The starting design was a nanobody modelled against a bacterial SiaC family regulatory phosphoprotein domain-containing protein. Its structures and every shift in binding described here came from computation, and none was checked by experiment.

Target sequence: MEKLYIKPTKSTPEINFDPEKRKLSIRGESYPENSFEFYNPIFKWLEDFFNEISDEEVIFEFEISYLNTSSTKSIMFILDILEEAYEENKKIKINWYYDEDNEFSYEIAENFMEDLNIPFEMIKK

Starting nanobody: QVQLQESGGGLVAAGGSLRLSCAASGNIDRFFMMGWYRQAPGKERELVASIKTRRKRKYADSVKGRFTISRDNAKNTVYLAMASLKPEDTAVYYCAAEEMDNDYDGPYVFEIFDYWGQGTQVTVSS

Folding the sequences together gives this model.
């Protein structure tokens, strides 16, 4: 499976998915004009990735400072893909990095964590 | 313009079963979440069941184990299979949907649905 790297822009985050190291990260802000167009390839990559791996541990890192409404839904879709894989006994850990002064990032992560069974760690930067 | 149309309501004896369907029409690619609400006479509208993203389902405690929500994304259709019906389930049942993409720039507001159907009556007799 090939690595997925998407360069950050002012309105879209960096995507850095390394399938060999099983270290996947999303970093930055997200408020693209068309969230589906940006995130749909990411959804497809993740579905293919979890269909290919067995019991190797996957670390998913988030360092998100802002999400508009449609991006929040896209992140929820990603989390649903992860939760599905976790229910199939894949080994997944989520690390959410936040700045102490970023109320949005902390609060949205807490909302996401409430609905997940995946190990989810909040990490102060 | 998106429209939601419920069907499958009716009169049924206690202990019986019904299957509600809700078909979406209009120019929309997909929904983030679809769900069923109900409103009994003199009561506020309450969530019955919802299904979001791919398969994540949520149910009201009063229907858990008796009702099953499902969706057919290819048809933009959501279903509610209702079993072991009780007189307390008597209500107008409304389909609701939240679209995947919108142009709202603000933070996500949870528990907001974009579209609602006109409702279908379910009456459960003793």
């Amino acid at each position: 499976m090939e690595k997925l790297y998407i360069k950050p822009t002012k309105s879209t985050p960096e995507i850095n998915f390394d399938p060999e190291k099983r270290k996947l990260s999303i970093r930055g802000e997200s408020y693209p004009e068309n969230s589906f167009e940006f995130y749909n390839p990411i959804f497809k990559w993740l579905e293919d990735f979890f269909n290919e791996i067995s019991d190797e541990e996957v670390i998913f890192e988030f360092e998100i400072s802002y999400l508009n409404t449609s991006s929040t839904k896209s992140i929820m879709f990603i989390l649903d893909i992860l939760e599905e894989a976790y229910e199939e006994n894949k080994k997944i850990k989520i690390n959410w990095y936040y700045d102490e002064d970023n109320e949005f990032s902390y609060e949205i992560a807490e909302n996401f964590m409430e609905d997940l069974n995946i190990p989810f760690e909040m990490i102060k930067k | 313009q998106v429209q939601l149309q419920e069907s499958g309501g009716g009169l049924v004896a206690a202990g019986g079963s019904l299957r509600l369907s809700c078909a979406a029409s209009g120019n929309i690619d997909r929904f983030f979440m679809m769900g069923w609400y109900r409103q009994a006479p003199g009561k506020e509208r309450e969530l019955v069941a919802s299904i979001k993203t791919r398969r994540k389902r949520k149910y009201a405690d009063s229907v858990k184990g008796r009702f099953t929500i499902s969706r057919d994304n290819a048809k933009n259709t959501v279903y509610l299979a209702m079993a072991s019906l009780k007189p307390e389930d008597t209500a107008v049942y409304y389909c609701a949907a939240e679209e995947m993409d919108n142009d709202y720039d603000g933070p996500y507001v949870f528990e907001i649905f974009d579209y609602w159907g006109q409702g279908t009556q379910v009456t459960v007799s003793s």

Residues are numbered sequentially along each chain, without an antibody numbering scheme. The nanobody sat on a largely helical face. Its CDR2 arginines, R54 and R55, paired with the target's acidic E47 and E84, while CDR1 placed F32 against the target's K73 and M76. The long CDR3 stretched from the target's F36, F43 and F77 across T69 to F104 and I108.

## Trial 1: F32P

The CDR1 edit F32P was expected to hurt. The phenylalanine had rested against the target's K73 and M76, and with proline no reliable pose emerged. Proline offers less packing surface and restricts the backbone, either of which could have been responsible.

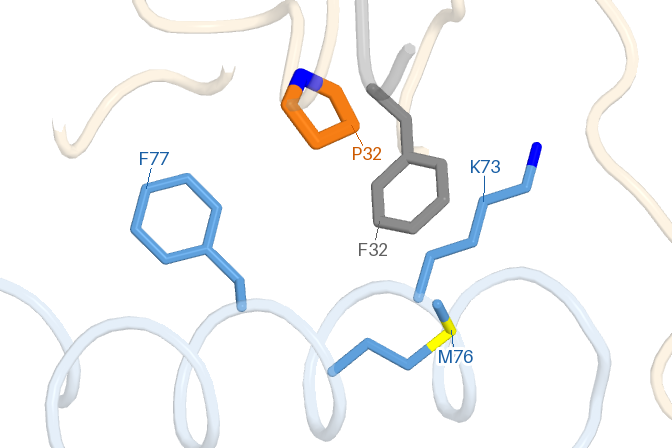
F32P beside the target's K73, M76 and F77, with the old side chain in gray, the new one in orange and target residues in blue. Here and below, any dashes link polar atoms that lie close in one sampled model; a bond that most other predictions lack is treated as absent in the text.

## Trial 2: M100S

Computed binding went down with M100S in CDR3. Methionine had reached the target's F43 and F77, whereas the serine variant could not be placed with confidence. A short, polar side chain was probably a poor partner for those aromatic rings.

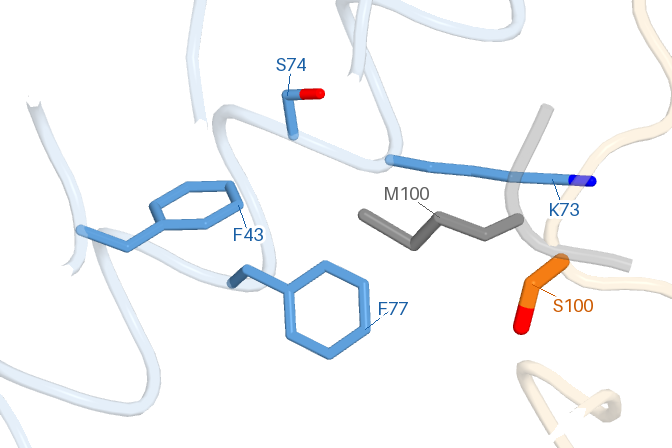
M100S with the target's F43, K73, S74 and F77.

## Trial 3: Y104E

Y104E, also in CDR3, had no clear predicted effect. Tyrosine had lain against the target's T69, which glutamate only grazed, suggesting that the ring contributed little.

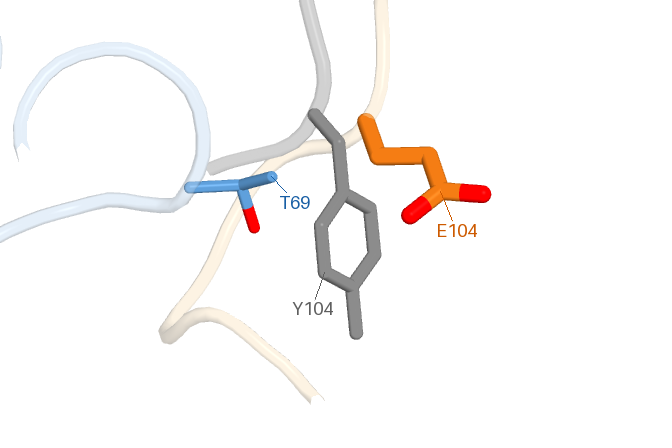
Y104E next to the target's T69.

## Trial 4: F32L and P107W

For F32L in CDR1 together with P107W in CDR3, the predicted effect was negative. The binder's F32 had contacted the target's K73 and M76, while its P107 had touched the target's F104 and made a backbone hydrogen bond to T69. The variant had no dependable pose. Lost aromatic packing or crowding by tryptophan could explain this, but the two edits could not be separated.

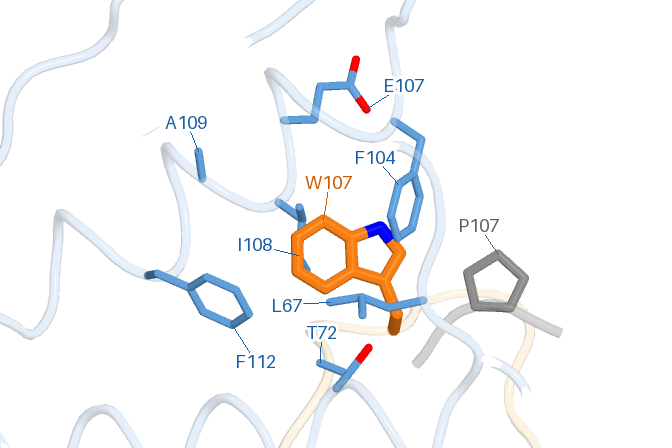
P107W, overlaid on the earlier pose, among target residues including T72, F104 and I108.

## Trial 5: E98K and P107A

Combining E98K and P107A in CDR3 lowered computed binding, and the pose was again uncertain. The binder's E98 had formed a salt bridge with the target's K73, so lysine may have turned attraction into repulsion. Alanine also removed the proline ring that had met the target's F104, leaving the cause unresolved.

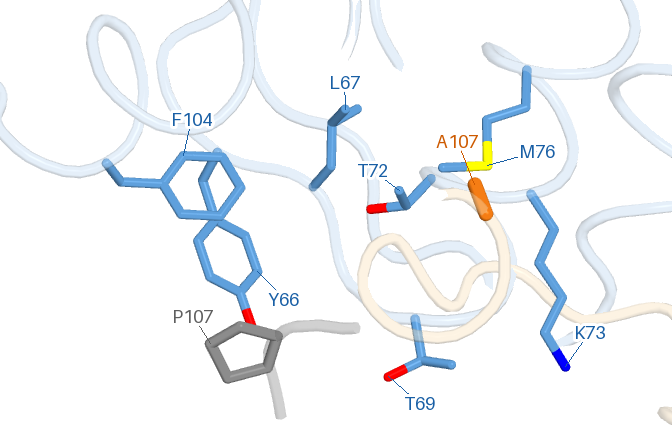
P107A, overlaid on the earlier pose, near target residues including T69, T72 and F104.

## Trial 6: N102S

Computed binding went up with the CDR3 edit N102S, and this variant became the current lead. Asparagine had brushed the target's T69, S70 and K73, while serine brushed only T69. Elsewhere, the binder's F110 lost contact with the target's M76. These contacts did not explain the gain.

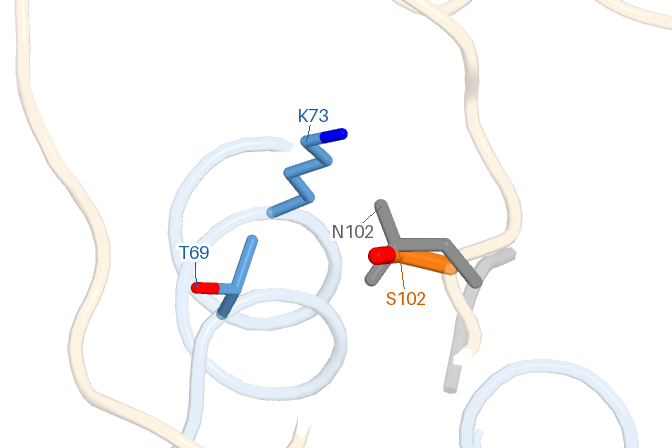
N102S near the target's T69 and K73.

## Trial 7: Y108F

Y108F in CDR3 was expected to help greatly, and it was carried forward. Tyrosine had lain along the target's T69, T72, K73 and M76, with a backbone hydrogen bond to T69. Phenylalanine kept only T72 of these and settled against the target's I108, N111 and F112. Burying a hydroxyl without a partner is costly, so its removal may have let the ring enter this largely nonpolar site.

The whole pose also shifted. In CDR2, R55 gained a salt bridge to the target's D80 as K52 lost one, so the benefit may not have been purely local.

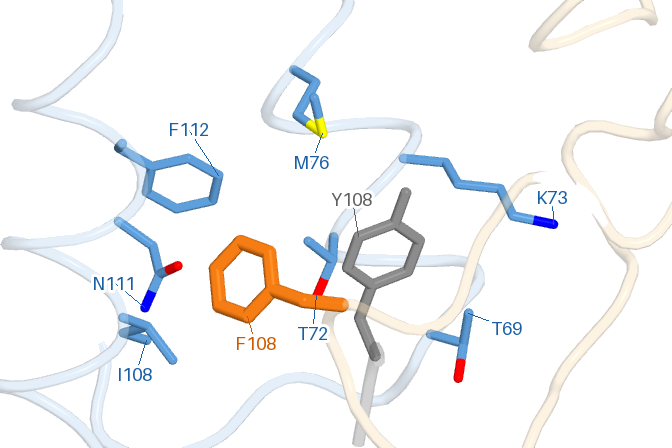
Y108F among target residues including T72, M76, I108, N111 and F112.

## Trial 8: F108L

With F108L at the same position, computed binding held about level, and the current lead kept phenylalanine. Of the ring's partners on the target, leucine retained only N111, and the binder's K56 lost a salt bridge to the target's E83. Nonpolar character may have mattered more than aromaticity, though the contacts did not show why the losses cost so little.

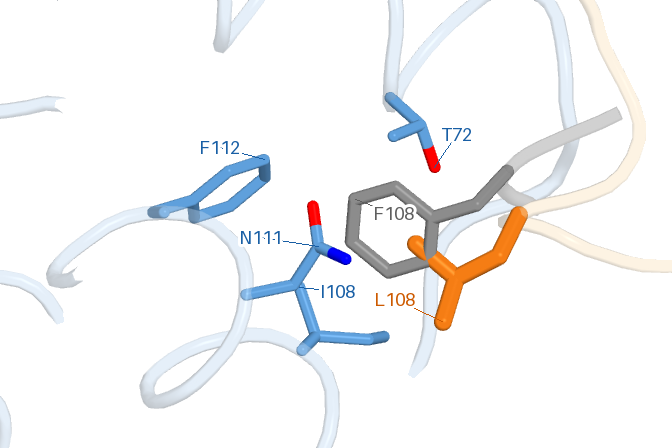
F108L with the target's T72, I108, N111 and F112.

## Trial 9: D101N and D103E

The predicted effect of D101N with D103E, both in CDR3, was positive, and the pair joined the current lead. The binder's N101 kept aspartate's hydrogen bonds to the target backbone at S35 and F36. It gave up packing against F36 but gained packing and a hydrogen bond with N34.

The binder's D103 had bonded only to the target's S70, whereas the longer E103 reached the side chains of N68, T69 and S70 and the backbone of the last two. A carboxylate suits such a cluster of hydrogen-bond donors. The richer polar network plausibly explained the gain, though neither edit was tested alone.

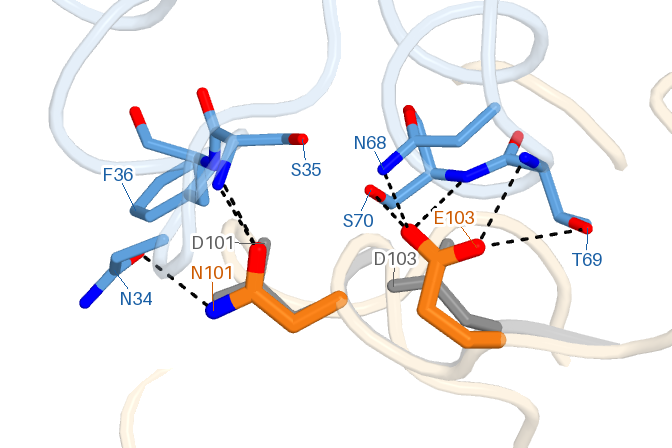
D101N and D103E with the target's N34, S35, F36, N68, T69 and S70.

## Trial 10: P107V

P107V in CDR3 was expected neither to help nor to hurt, and was not kept. Valine preserved the contact with the target's F104 but lacked proline's backbone hydrogen bond, which by then went to T72. The binder's G106 also lost its bond to the target's T69, while CDR1 gained contact with the target's F36. Proline itself seemed dispensable when another compact, nonpolar residue took its place.

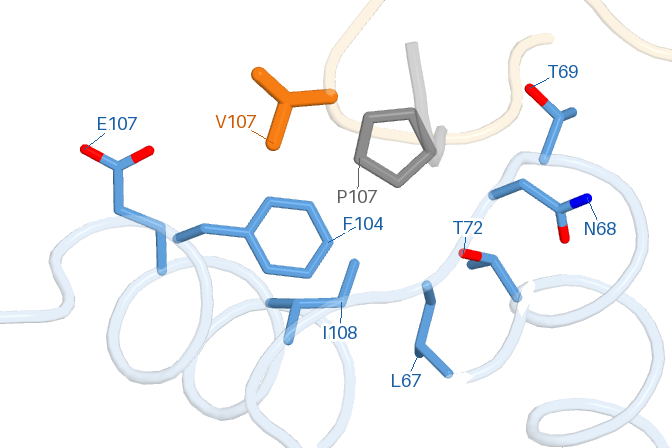
P107V near target residues including T69, T72 and F104.

## Trial 11: D105G and E111L

Computed binding fell when D105G and E111L were introduced into CDR3. Neither original residue had held a steady target contact. Glycine merely skimmed the target's T69 and K73, and leucine stayed clear.

Elsewhere, the binder's K56 lost its salt bridge to the target's E83, its S102 lost a hydrogen bond to the target's K73, and its D29 approached the like-charged target residue E47. An indirect effect on loop shape was possible, but it could not be assigned to either edit.

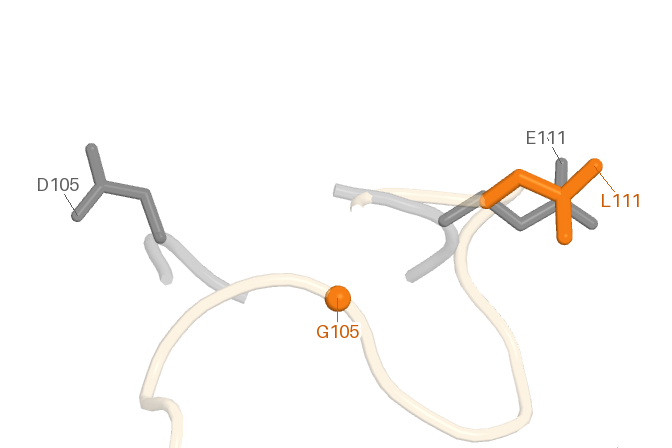
D105G and E111L, with the old binder overlaid on the new pose and no target residue near enough to draw.

## Trial 12: T53L

The CDR2 edit T53L had a strongly negative predicted effect. Threonine had fitted against the target's M76, F77 and D80 and hydrogen-bonded to D80. Leucine still touched F77 and D80 but lost M76 and the hydrogen bond. The binder's K56 and S102 also lost their bonds to the target's E83 and K73. This spot appeared to need a small side chain that could both pack and donate a hydrogen bond.

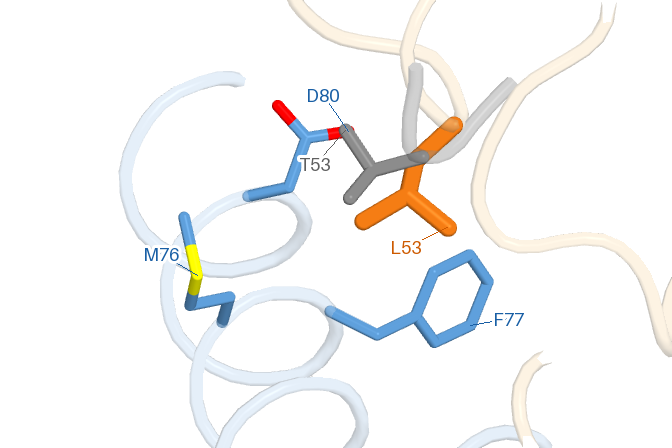
T53L against the target's M76, F77 and D80.

## Trial 13: T53D and F108A

Together, T53D in CDR2 and F108A in CDR3 were expected to hurt. Aspartate kept only the target's F77, losing M76 and the hydrogen bond to D80, whose negative charge it would tend to repel. Alanine made only faint contact with the target's T72 and I108, leaving the phenylalanine's site largely empty. Either edit could have caused the decline.

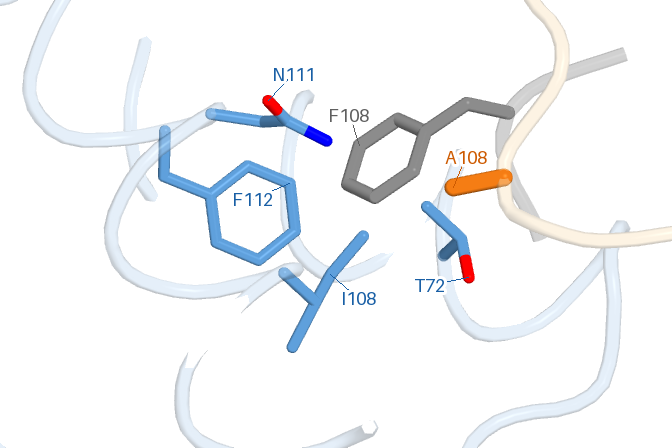
F108A with the target's T72, I108, N111 and F112.

## Trial 14: M33V

M33V in CDR1 left computed binding essentially unchanged and was not adopted. Neither methionine nor valine engaged the target consistently, and the contact changes elsewhere had no evident net effect.

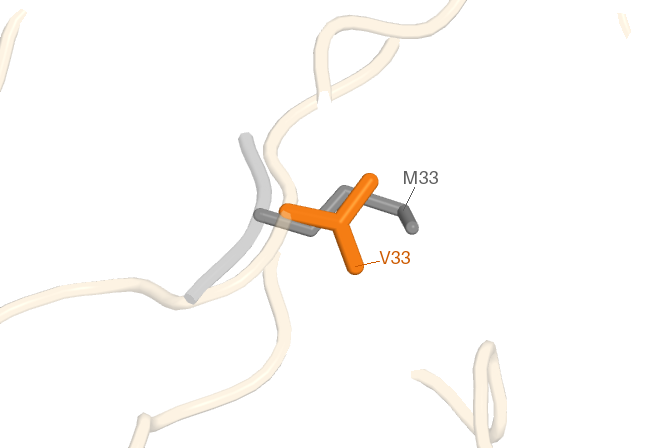
M33V, with no target residue close enough to be shown.

## Trial 15: D29W

The predicted effect of D29W in CDR1 was neutral, so the current lead stood. Aspartate had only grazed the target's F36, while tryptophan spread across F36, F43 and E47. The binder's R54 also gained contacts, but its S102 lost the hydrogen bond to the target's K73. A larger contact surface did not by itself improve the prediction.

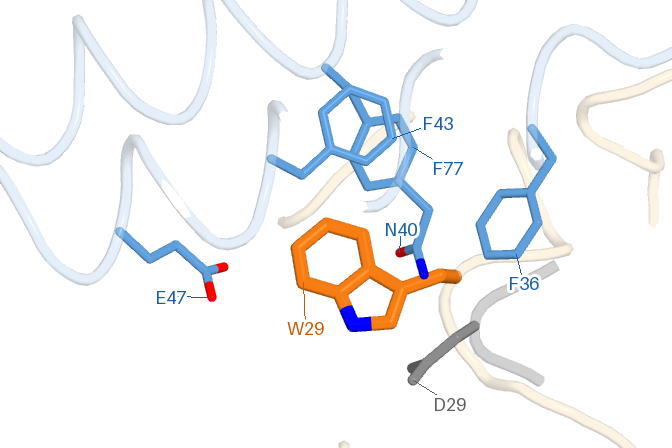
D29W among the target's F36, N40, F43, E47 and F77.

## The resulting design

The best design carried D101N, N102S, D103E and Y108F, all in CDR3. Its computed binding was far above that of the start, and its interface was modelled with confidence.

Final sequence: QVQLQESGGGLVAAGGSLRLSCAASGNIDRFFMMGWYRQAPGKERELVASIKTRRKRKYADSVKGRFTISRDNAKNTVYLAMASLKPEDTAVYYCAAEEMNSEYDGPFVFEIFDYWGQGTQVTVSS

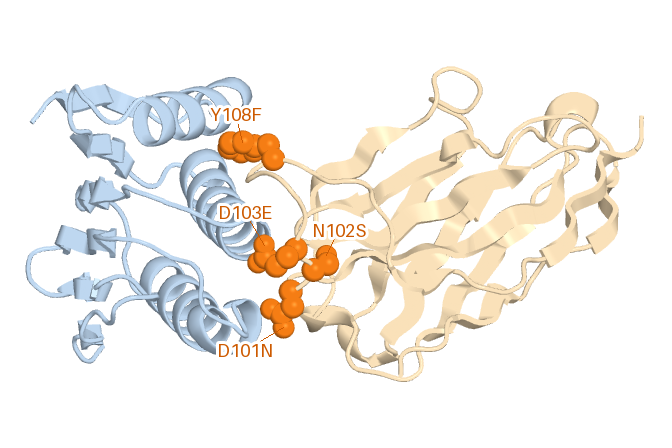
The final complex, with the target in pale blue, the binder in pale orange and the side chains that differ from the start as orange spheres.

## What this target wants

The predictions favored a sizeable nonpolar side chain at binder position 108, facing the target's I108, N111 and F112. Phenylalanine did far better than tyrosine, and leucine roughly matched it. They also favored the binder's M100 against the target's F43 and F77, and its T53 as a compact hydrogen-bond donor to the target's D80.

Polar parts of the target were best served by the binder's N101 and E103 as a pair, bonding to N34–F36 and N68–S70 respectively, with serine preferred to asparagine between them. The binder's R54, R55 and K56 complemented the target's acidic E47, D80, E83 and E87, and its E98 paired with the target's K73, although none of these charges was tested alone. Binder positions 29, 33, 104 and 107 each tolerated a substitution without gain.

The predictions argued against proline at binder position 32, serine at 100 and, most strongly, leucine at 53. With less certainty, they also discouraged placing like charges beside the target's K73 or D80, or shrinking binder position 108 to alanine.